Designing a nanobody against a tea plant repeat protein

The target is the pentacotripeptide-repeat region of a PRORP domain-containing protein from Camellia sinensis.

Target sequence: MEEIGGCEPGLVEHSTIIDRLCKDKLVTEAFKLFSEMIGKANEAQAVVQLIIQRGVVPDVVTYNAVMDGYCLCGQVDEARKMFDVMVSRGCAPNVFAYNILINGYCKINNIDEPMNLFKEMSRKGLFPDTITYTALIGGLCQTRRPQDALLLLDEMRTYGQIPSLFTYSTLLDGLCNNQYLDEALALFEKLKQLN

Starting nanobody, numbered sequentially along the chain: EVQLVESGGGLVQAGGSLRLSCVASGIDVEEEFFAWYRQPPGNERDWVATINNTQIIYADSVKGRFTVSRDNAKNTLYLQMNSLEPEDTATYYCWDRDDFIWGQGTLVTVSS

Predicted structure:
């Protein structure tokens, strides 16, 4: 992490540092610093407006940083609103933008909206990646649907995505916690054969 | 309510052909992500083929012999199976990924 100032800043110092970073066109760093040090999601829209007032056009990286900040603060619906703002301003969401929302909704035990976003990705010609599938697998397990998560593991492999150790661990935990022990053992045996 | 109804299974001689149908209701087959799976007697359900908006992908064991297609006017997904072998004996299922809905399955038996 890049150190700015080297001490614990107050509110005035945060505004000064953010304004300096905006002048140097380090927009993502400015927002990340603001979000990490102040932790107030309500001020994220003000940071975006300040960037626009400085004549900098927000790009997908900027919107993703704001959305991630909202999700870290548990304000997933505000992240969704920022996603919609990004689209309305002609900035096309990328896979990372979808992953932020999918993971955010999964963490609050909402699997319906992540599945809608997953479908939307495909319709827009965006291909889900390992992060996408692992988030959905986790969400399905948390909502007591680990057998459906096994089907997404299948799909992940048919598209040549390589599941991570975390992906398998998430799925194994989900199967065991939901009393699908035969399926967990079968998956574990398949893992042994892959090594 | 989303429903998938498979049909077209039956008994066929090795080397023969069958066409399976999956009629959808409650969704449009044109816009959905579908897969065919099969479950051989006494075995786990195996992936056969996938169709989405941009591509069709086949399992290696059926590539070149099986073809997936859509008929949007009839809201129907097809699996054309050629050069059938006894190892293709299974109950075949149509699966809608977006809703996690299965059909009831249709049995295909290939005799030698």
């Amino acid at each position: 992490m890049e150190e700015i100032g080297g001490c614990e800043p107050g509110l005035v110092e945060h505004s000064t540092i953010i304004d300096r970073l905006c002048k140097d066109k380090l927009v993502t760093e400015a927002f990340k610093l603001f979000s990490e040090m102040i932790g107030k999601a309500n001020e994220a829209q003000a940071v975006v407006q300040l960037i626009i007032q400085r004549g900098v056009v927000p790009d997908v990286v900027t919107y993703n940083a704001v959305m991630d900040g909202y999700c870290l603060c548990g304000q997933v619906d505000e992240a969704r609103k920022m996603f919609d703002v990004m689209v309305s301003r002609g900035c096309a969401p990328n896979v990372f933008a979808y992953n932020i929302l999918i993971n955010g909704y999964c963490k609050i035990n909402n699997i319906d909206e992540p599945m809608n976003l997953f479908k939307e990705m495909s319709r827009k010609g965006l291909f889900p990646d390992t992060i996408t599938y692992t988030a959905l697998i986790g969400g399905l397990c948390q909502t007591r649907r680990p057998q459906d998560a096994l089907l997404l593991l299948d799909e992940m492999r048919t598209y040549g995505q390589i599941p991570s150790l975390f992906t398998y661990s998430t799925l194994l935990d989900g199967l065991c916690n939901n009393q699908y022990l035969d399926e967990a053992l079968a998956l574990f045996e398949k893992l042994k054969q892959l090594n | 309510e989303v429903q998938l109804v498979e049909s077209g299974g039956g008994l066929v001689q090795a080397g023969g052909s069958l066409r399976l149908s999956c009629v959808a209701s409650g969704i449009d087959v044109e816009e959905e992500f579908f897969a065919w799976y099969r479950q051989p007697p006494g075995n786990e359900r195996d992936w056969v083929a996938t169709i989405n908006n941009t591509q069709i992908i086949y399992a290696d064991s059926v590539k070149g012999r099986f073809t997936v297609s859509r008929d949007n006017a009839k809201n129907t997904l097809y699996l054309q199976m050629n050069s059938l072998e006894p190892e293709d004996t299974a109950t075949y299922y149509c699966w809608d990924r977006d809703d996690f809905i299965w059909g009831q399955g249709t049995l295909v038996t290939v005799s030698s």

All structures and effects on binding here are computational predictions, not measurements.

Problem. Would changing the binder's W to F at position 95 be worthwhile for binding?

Solution. Not especially; predicted binding barely changes, and the starting design remains the running best. Either ring at this CDR3 position rests against target L151, so the smaller one seems sufficient.

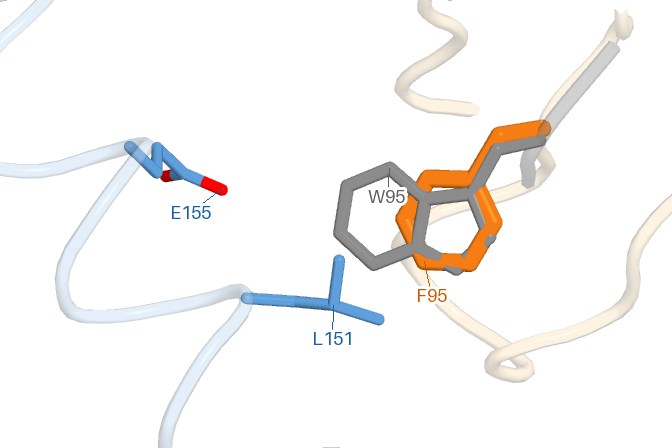
W to F at position 95 near target L151 and E155, with the old side chain gray, the new one orange and target residues blue. Each close-up shows one of several predicted models, with close polar atoms joined by dashes; the text goes by what most predictions agree on, which may be fewer bonds.

Problem. Does a variant with T to W at position 50 and F to D at position 100 at least match the running best?

Solution. No, it is predicted to fall far short, with no reliable placement on the target. In CDR2, T50 only grazes target Y159, while F100 in CDR3 lies against target M115, D148, L151 and L152. Aspartate would put negative charge beside D148 and tryptophan may crowd Y159, so either change could be responsible.

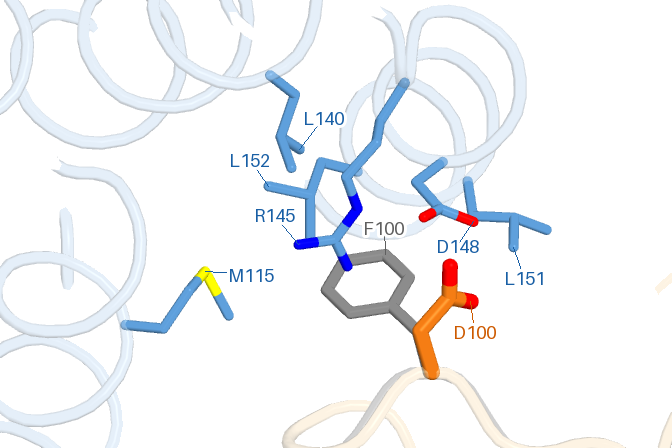
F to D at position 100, laid onto the earlier pose near target M115, D148, L151 and L152.

Problem. After E to N at position 32 and N to F at position 53, does binding go down?

Solution. No, predicted binding goes up, and this becomes the running best. In CDR1, position 32 trades a salt bridge with target K119 for a hydrogen bond. In CDR2, N53 hardly reaches target R123, whereas F53 packs against both S122 and R123. Binder E31 gains a backbone hydrogen bond to R123, while binder F33 loses its packing on target Y159. The new ring plausibly helps, but the two changes share the credit.

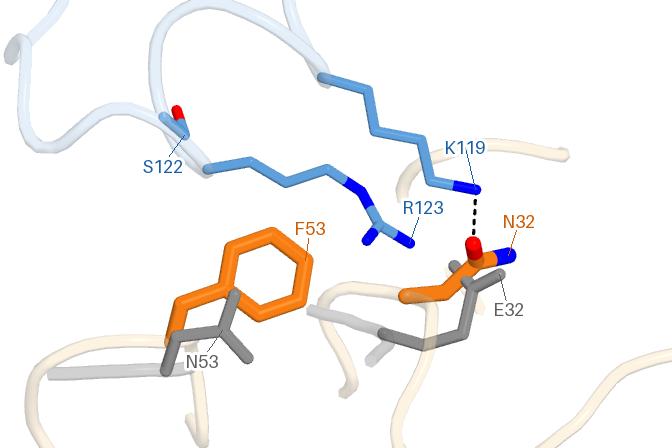
N to F at position 53 and E to N at position 32, near target K119, S122 and R123.

Problem. Assess whether F to Y at position 33 damages binding.

Solution. It does; predicted binding suffers. In the running best, this CDR1 ring leans on target S122, while tyrosine only brushes target E155 and Y159. The added hydroxyl may displace the ring without finding a partner.

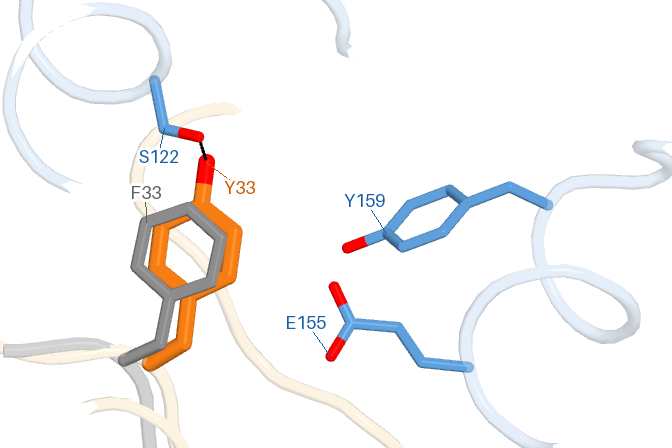
F to Y at position 33, near target S122, E155 and Y159.

Problem. If R to I at position 97 were adopted, would it be worth keeping?

Solution. No, predicted binding declines sharply, and no dependable pose emerges. R97 in CDR3 packs against target F118 and E155 and forms a salt bridge with the latter. Short, uncharged isoleucine offers neither that reach nor that pairing, which probably explains the loss.

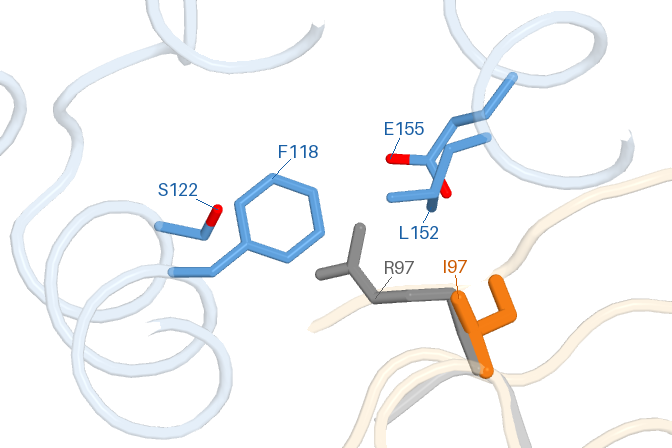
R to I at position 97, laid onto the earlier pose near target F118 and E155.

Problem. With N to I at position 52 and F to L at position 100, is the binder at least as good as the running best?

Solution. No, it is predicted to be far worse, and its placement is uncertain. Isoleucine's side chain cannot replace the hydrogen bond from N52 in CDR2 to target Y159. Leucine offers less surface than F100 to target M115, D148 and L152. Either loss could matter.

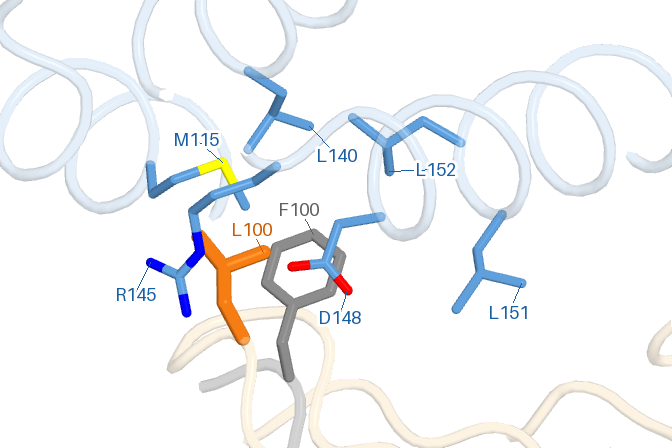
F to L at position 100, near target M115, D148 and L152.

Problem. Does binding weaken after F to M at position 53?

Solution. Yes, it is predicted to weaken. Methionine keeps the packing against target R123 but gives up S122. Binder E31 also loses a salt bridge to R123, and binder N32 its hydrogen bond to target K119. A flexible side chain may support this patch less well than a ring.

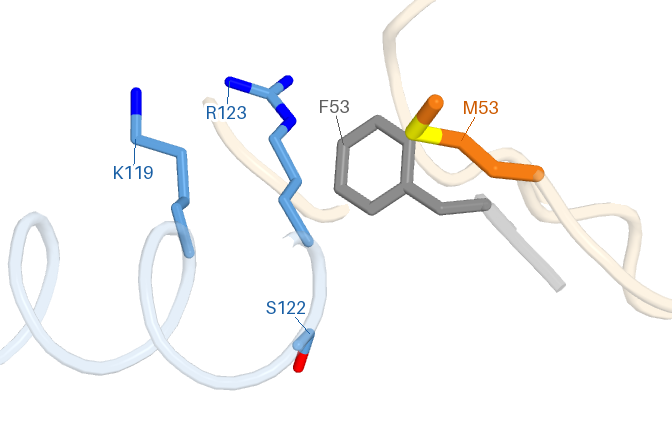
F to M at position 53, near target K119, S122 and R123.

Problem. Assess whether F to E at position 53 harms binding.

Solution. It does; modelled binding suffers. Glutamate packs against target R123 and adds a salt bridge to it, but the contact with target S122 disappears, as does binder E31's backbone hydrogen bond to R123. An opposite charge apparently cannot make up for broader nonpolar packing here.

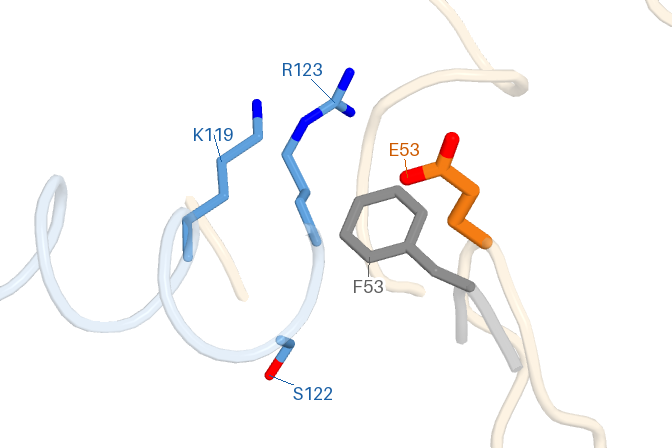
F to E at position 53, near target K119, S122 and R123.

Problem. Would F to V at position 100 be worth adopting?

Solution. No, predicted binding drops steeply, leaving no trustworthy pose. Valine is hydrophobic but probably too short to span target M115, D148 and L152 as the ring does.

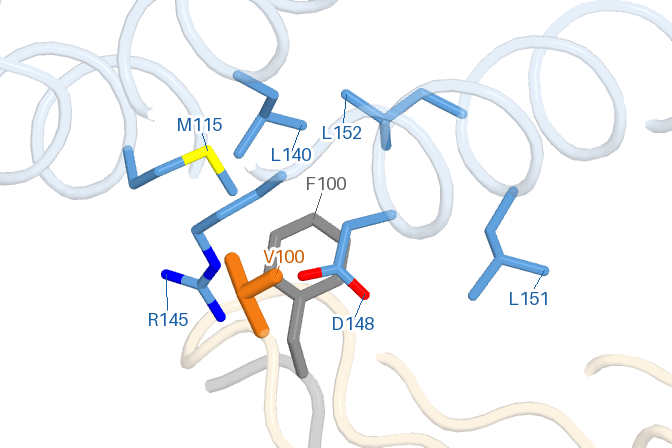
F to V at position 100, near target M115, D148 and L152.

Problem. Does F to Y at position 100 clear the bar set by the running best?

Solution. No, the prediction falls far below it, again without a reliable pose. Tyrosine adds only a hydroxyl to the ring that meets target M115, D148 and L152. This suggests a snug site with little tolerance for extra length or polarity.

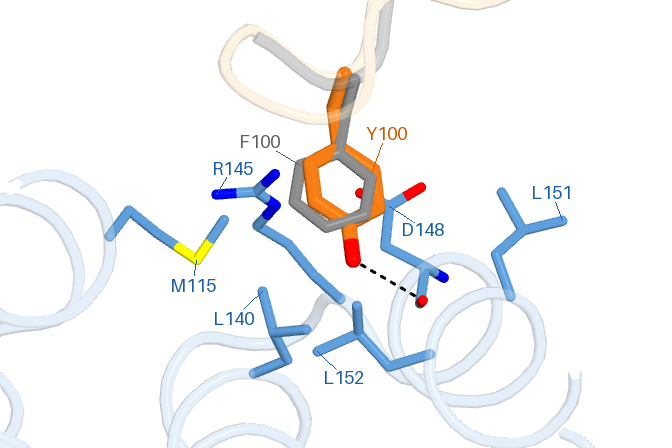
F to Y at position 100, near target M115, D148 and L152.

Problem. After T to N at position 50, does binding fall?

Solution. No, predicted binding rises, and the change joins the running best. Where threonine merely grazes target Y159, asparagine packs against it and hydrogen bonds to target T158. Binder R97 also gains contact with target L152. The amide seems to reach a partner that threonine's hydroxyl cannot.

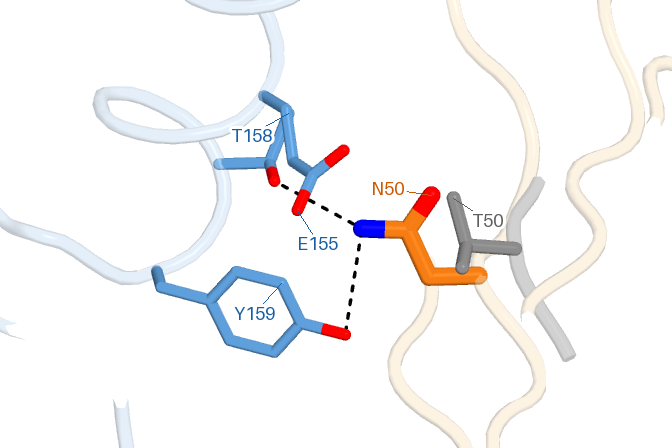
T to N at position 50, near target E155, T158 and Y159.

Problem. Assess whether E to R at position 31 together with I to V at position 57 damages binding.

Solution. It does; computed binding worsens. In CDR1, R31 has a backbone hydrogen bond to target R123, but the former salt bridge gives way to neighboring positive charges. In CDR2, the shorter V57 keeps target Y159 and loses T158. Both repulsion and reduced packing may contribute.

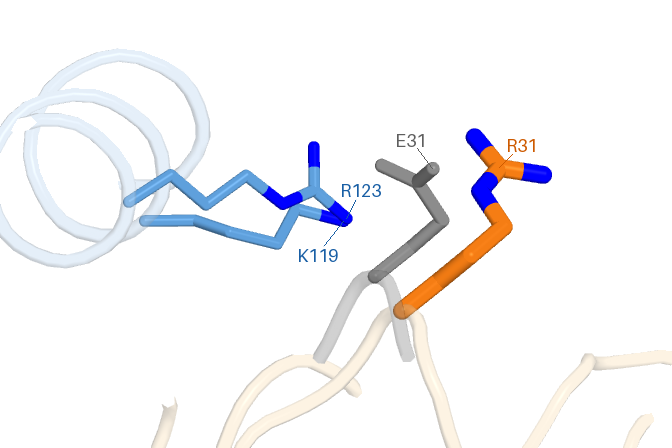
E to R at position 31, near target K119 and R123.

Problem. Would F to K at position 33 with N to T at position 50 be worth keeping?

Solution. No, predicted binding declines greatly. K33 replaces the ring's packing on target E155 and Y159 with a salt bridge and a hydrogen bond, respectively. T50 loses the bond to target T158 and scarcely meets Y159. Binder F100 gains target L151, while binder R97 loses target L152. Undoing the earlier gain at position 50 probably hurts, and confining a charged lysine may add to the cost.

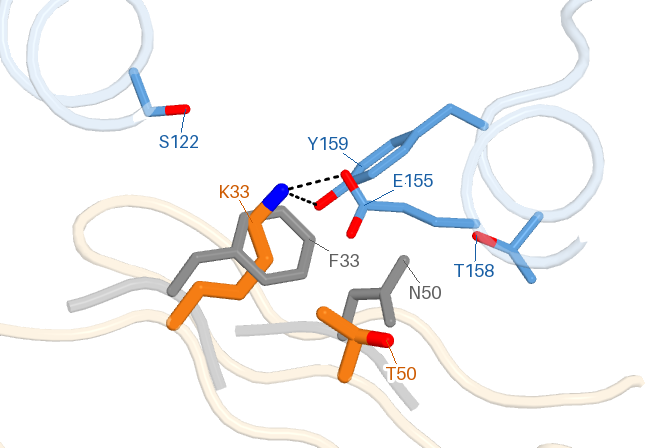
F to K at position 33 and N to T at position 50, near target E155, T158 and Y159.

Problem. Can F to M at position 53 plus R to N at position 97 equal the running best?

Solution. No, this variant is predicted to fall far short and cannot be placed with confidence. It removes the ring beside target R123 and the arginine that contacts target F118, L152 and E155. Neutral asparagine cannot form the salt bridge to E155. Earlier single changes at both positions hurt, so both may contribute.

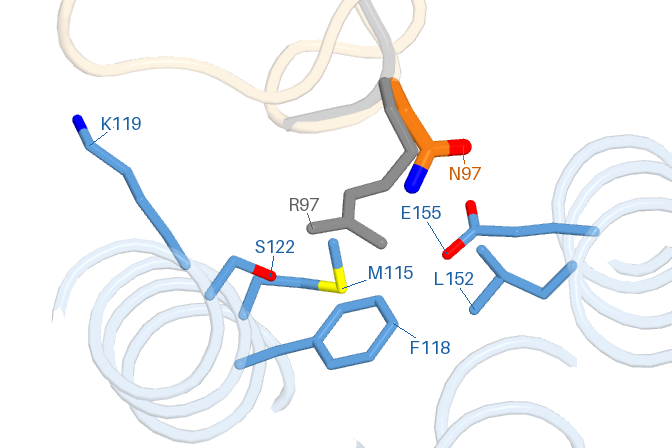
R to N at position 97, laid onto the earlier pose near target F118, L152 and E155.

Problem. Does binding go down after F to N at position 33?

Solution. No, it is predicted to go up, making this the running best. The ring's packing on target E155 and Y159 gives way to faint contact with target K119 and S122. Binder F53 gains packing on K119, while binder R97 loses target L152. These contacts do not clearly explain the improvement.

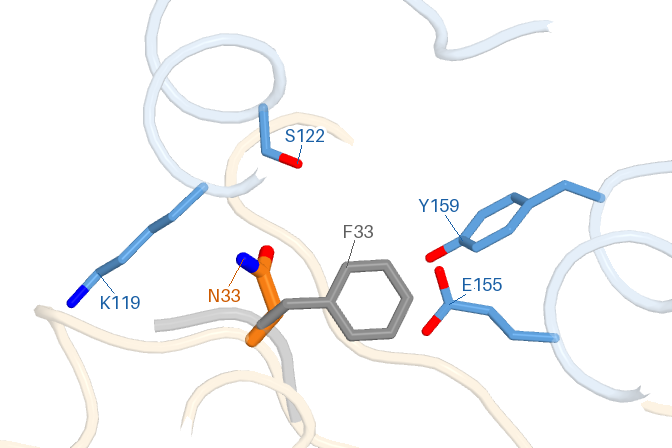
F to N at position 33, near target K119, S122, E155 and Y159.

Problem. Assess whether Q to R at position 55 with R to F at position 97 harms binding.

Solution. It does; predicted binding suffers badly. Position 55 in CDR2 shifts from target Y159 to F127. F97 still touches target E155 but loses the salt bridge and target F118. Binder F100 loses target L152, and framework W102 loses target L151. The missing charge at position 97 is a likely cause, though this variant does not isolate it.

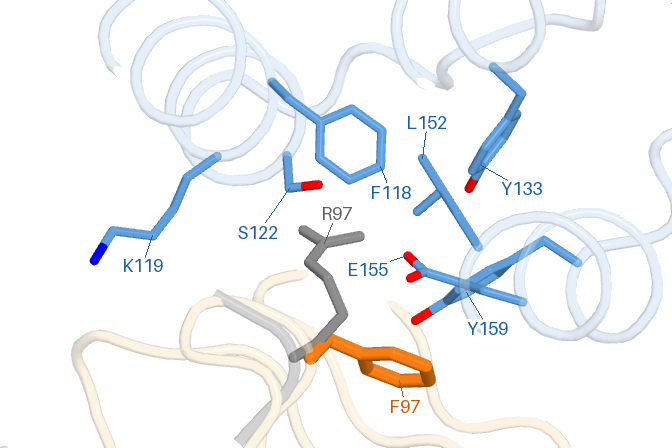
R to F at position 97, near target F118, L152 and E155.

Problem. If N to W at position 52 were adopted, would binding benefit?

Solution. No, modelled binding declines sharply. Tryptophan retains a hydrogen bond to target Y159 and adds packing against it and E155. Binder N33 gains a hydrogen bond to target S122, and binder Q55 reaches target F127. The added contacts do not explain the loss, though the bulky ring may strain the fit.

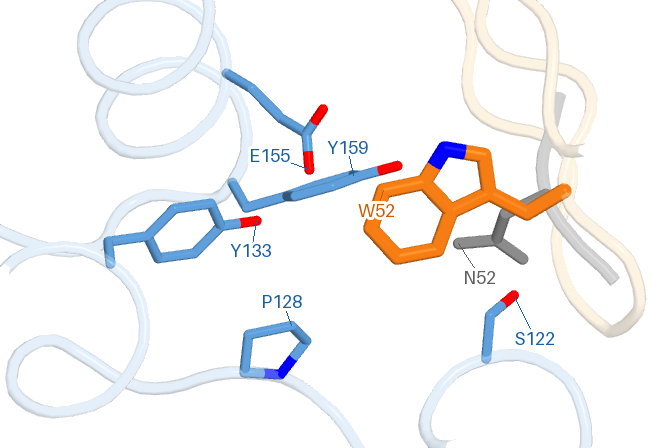
N to W at position 52, near target S122, E155 and Y159.

Problem. Is a variant with F to L at position 53 at least as good as the running best?

Solution. Yes, it is predicted to roughly match it, so the running best keeps F53. Leucine loses target K119 but still packs against S122 and R123, which may be enough. Binder N50 gains a hydrogen bond to target Y159, while binder E31 loses its backbone bond to R123.

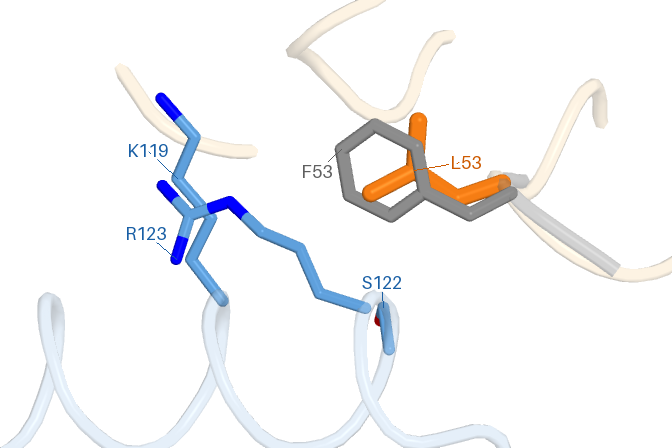
F to L at position 53, near target K119, S122 and R123.

The overall best carries E to N at position 32, F to N at position 33, T to N at position 50 and N to F at position 53. It is predicted to bind far better than the start, with a confidently modelled interface.

Final sequence: EVQLVESGGGLVQAGGSLRLSCVASGIDVEENNFAWYRQPPGNERDWVANINFTQIIYADSVKGRFTVSRDNAKNTLYLQMNSLEPEDTATYYCWDRDDFIWGQGTLVTVSS

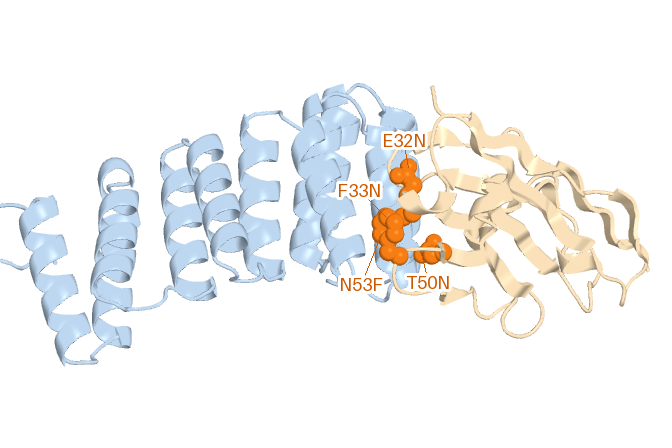
The final complex, with the target pale blue, the binder pale orange and side chains that differ from the start as orange spheres.

For this target, the predictions favor keeping two CDR3 anchors: R97, paired with target E155 beside F118, and F100, against target M115, D148 and L152. Every variant replacing either fares far worse. Binder position 95 accepts W or F against target L151.

Around target T158 and Y159, they favor small amides at binder positions 50 and 52, with I57 alongside. Around target K119, S122 and R123, they favor a binder with acidic E31, neutral N32 and N33, and nonpolar F or L at position 53. The framework adds a hydrogen bond from Y37 to target D154 and a salt bridge from E44 to target K190, neither tested by a change.

The predictions discourage Y at binder position 33, W at 52 and M or E at 53, and, less certainly, positive charge at 31 or 33. An extra contact or salt bridge does not by itself mean better predicted binding.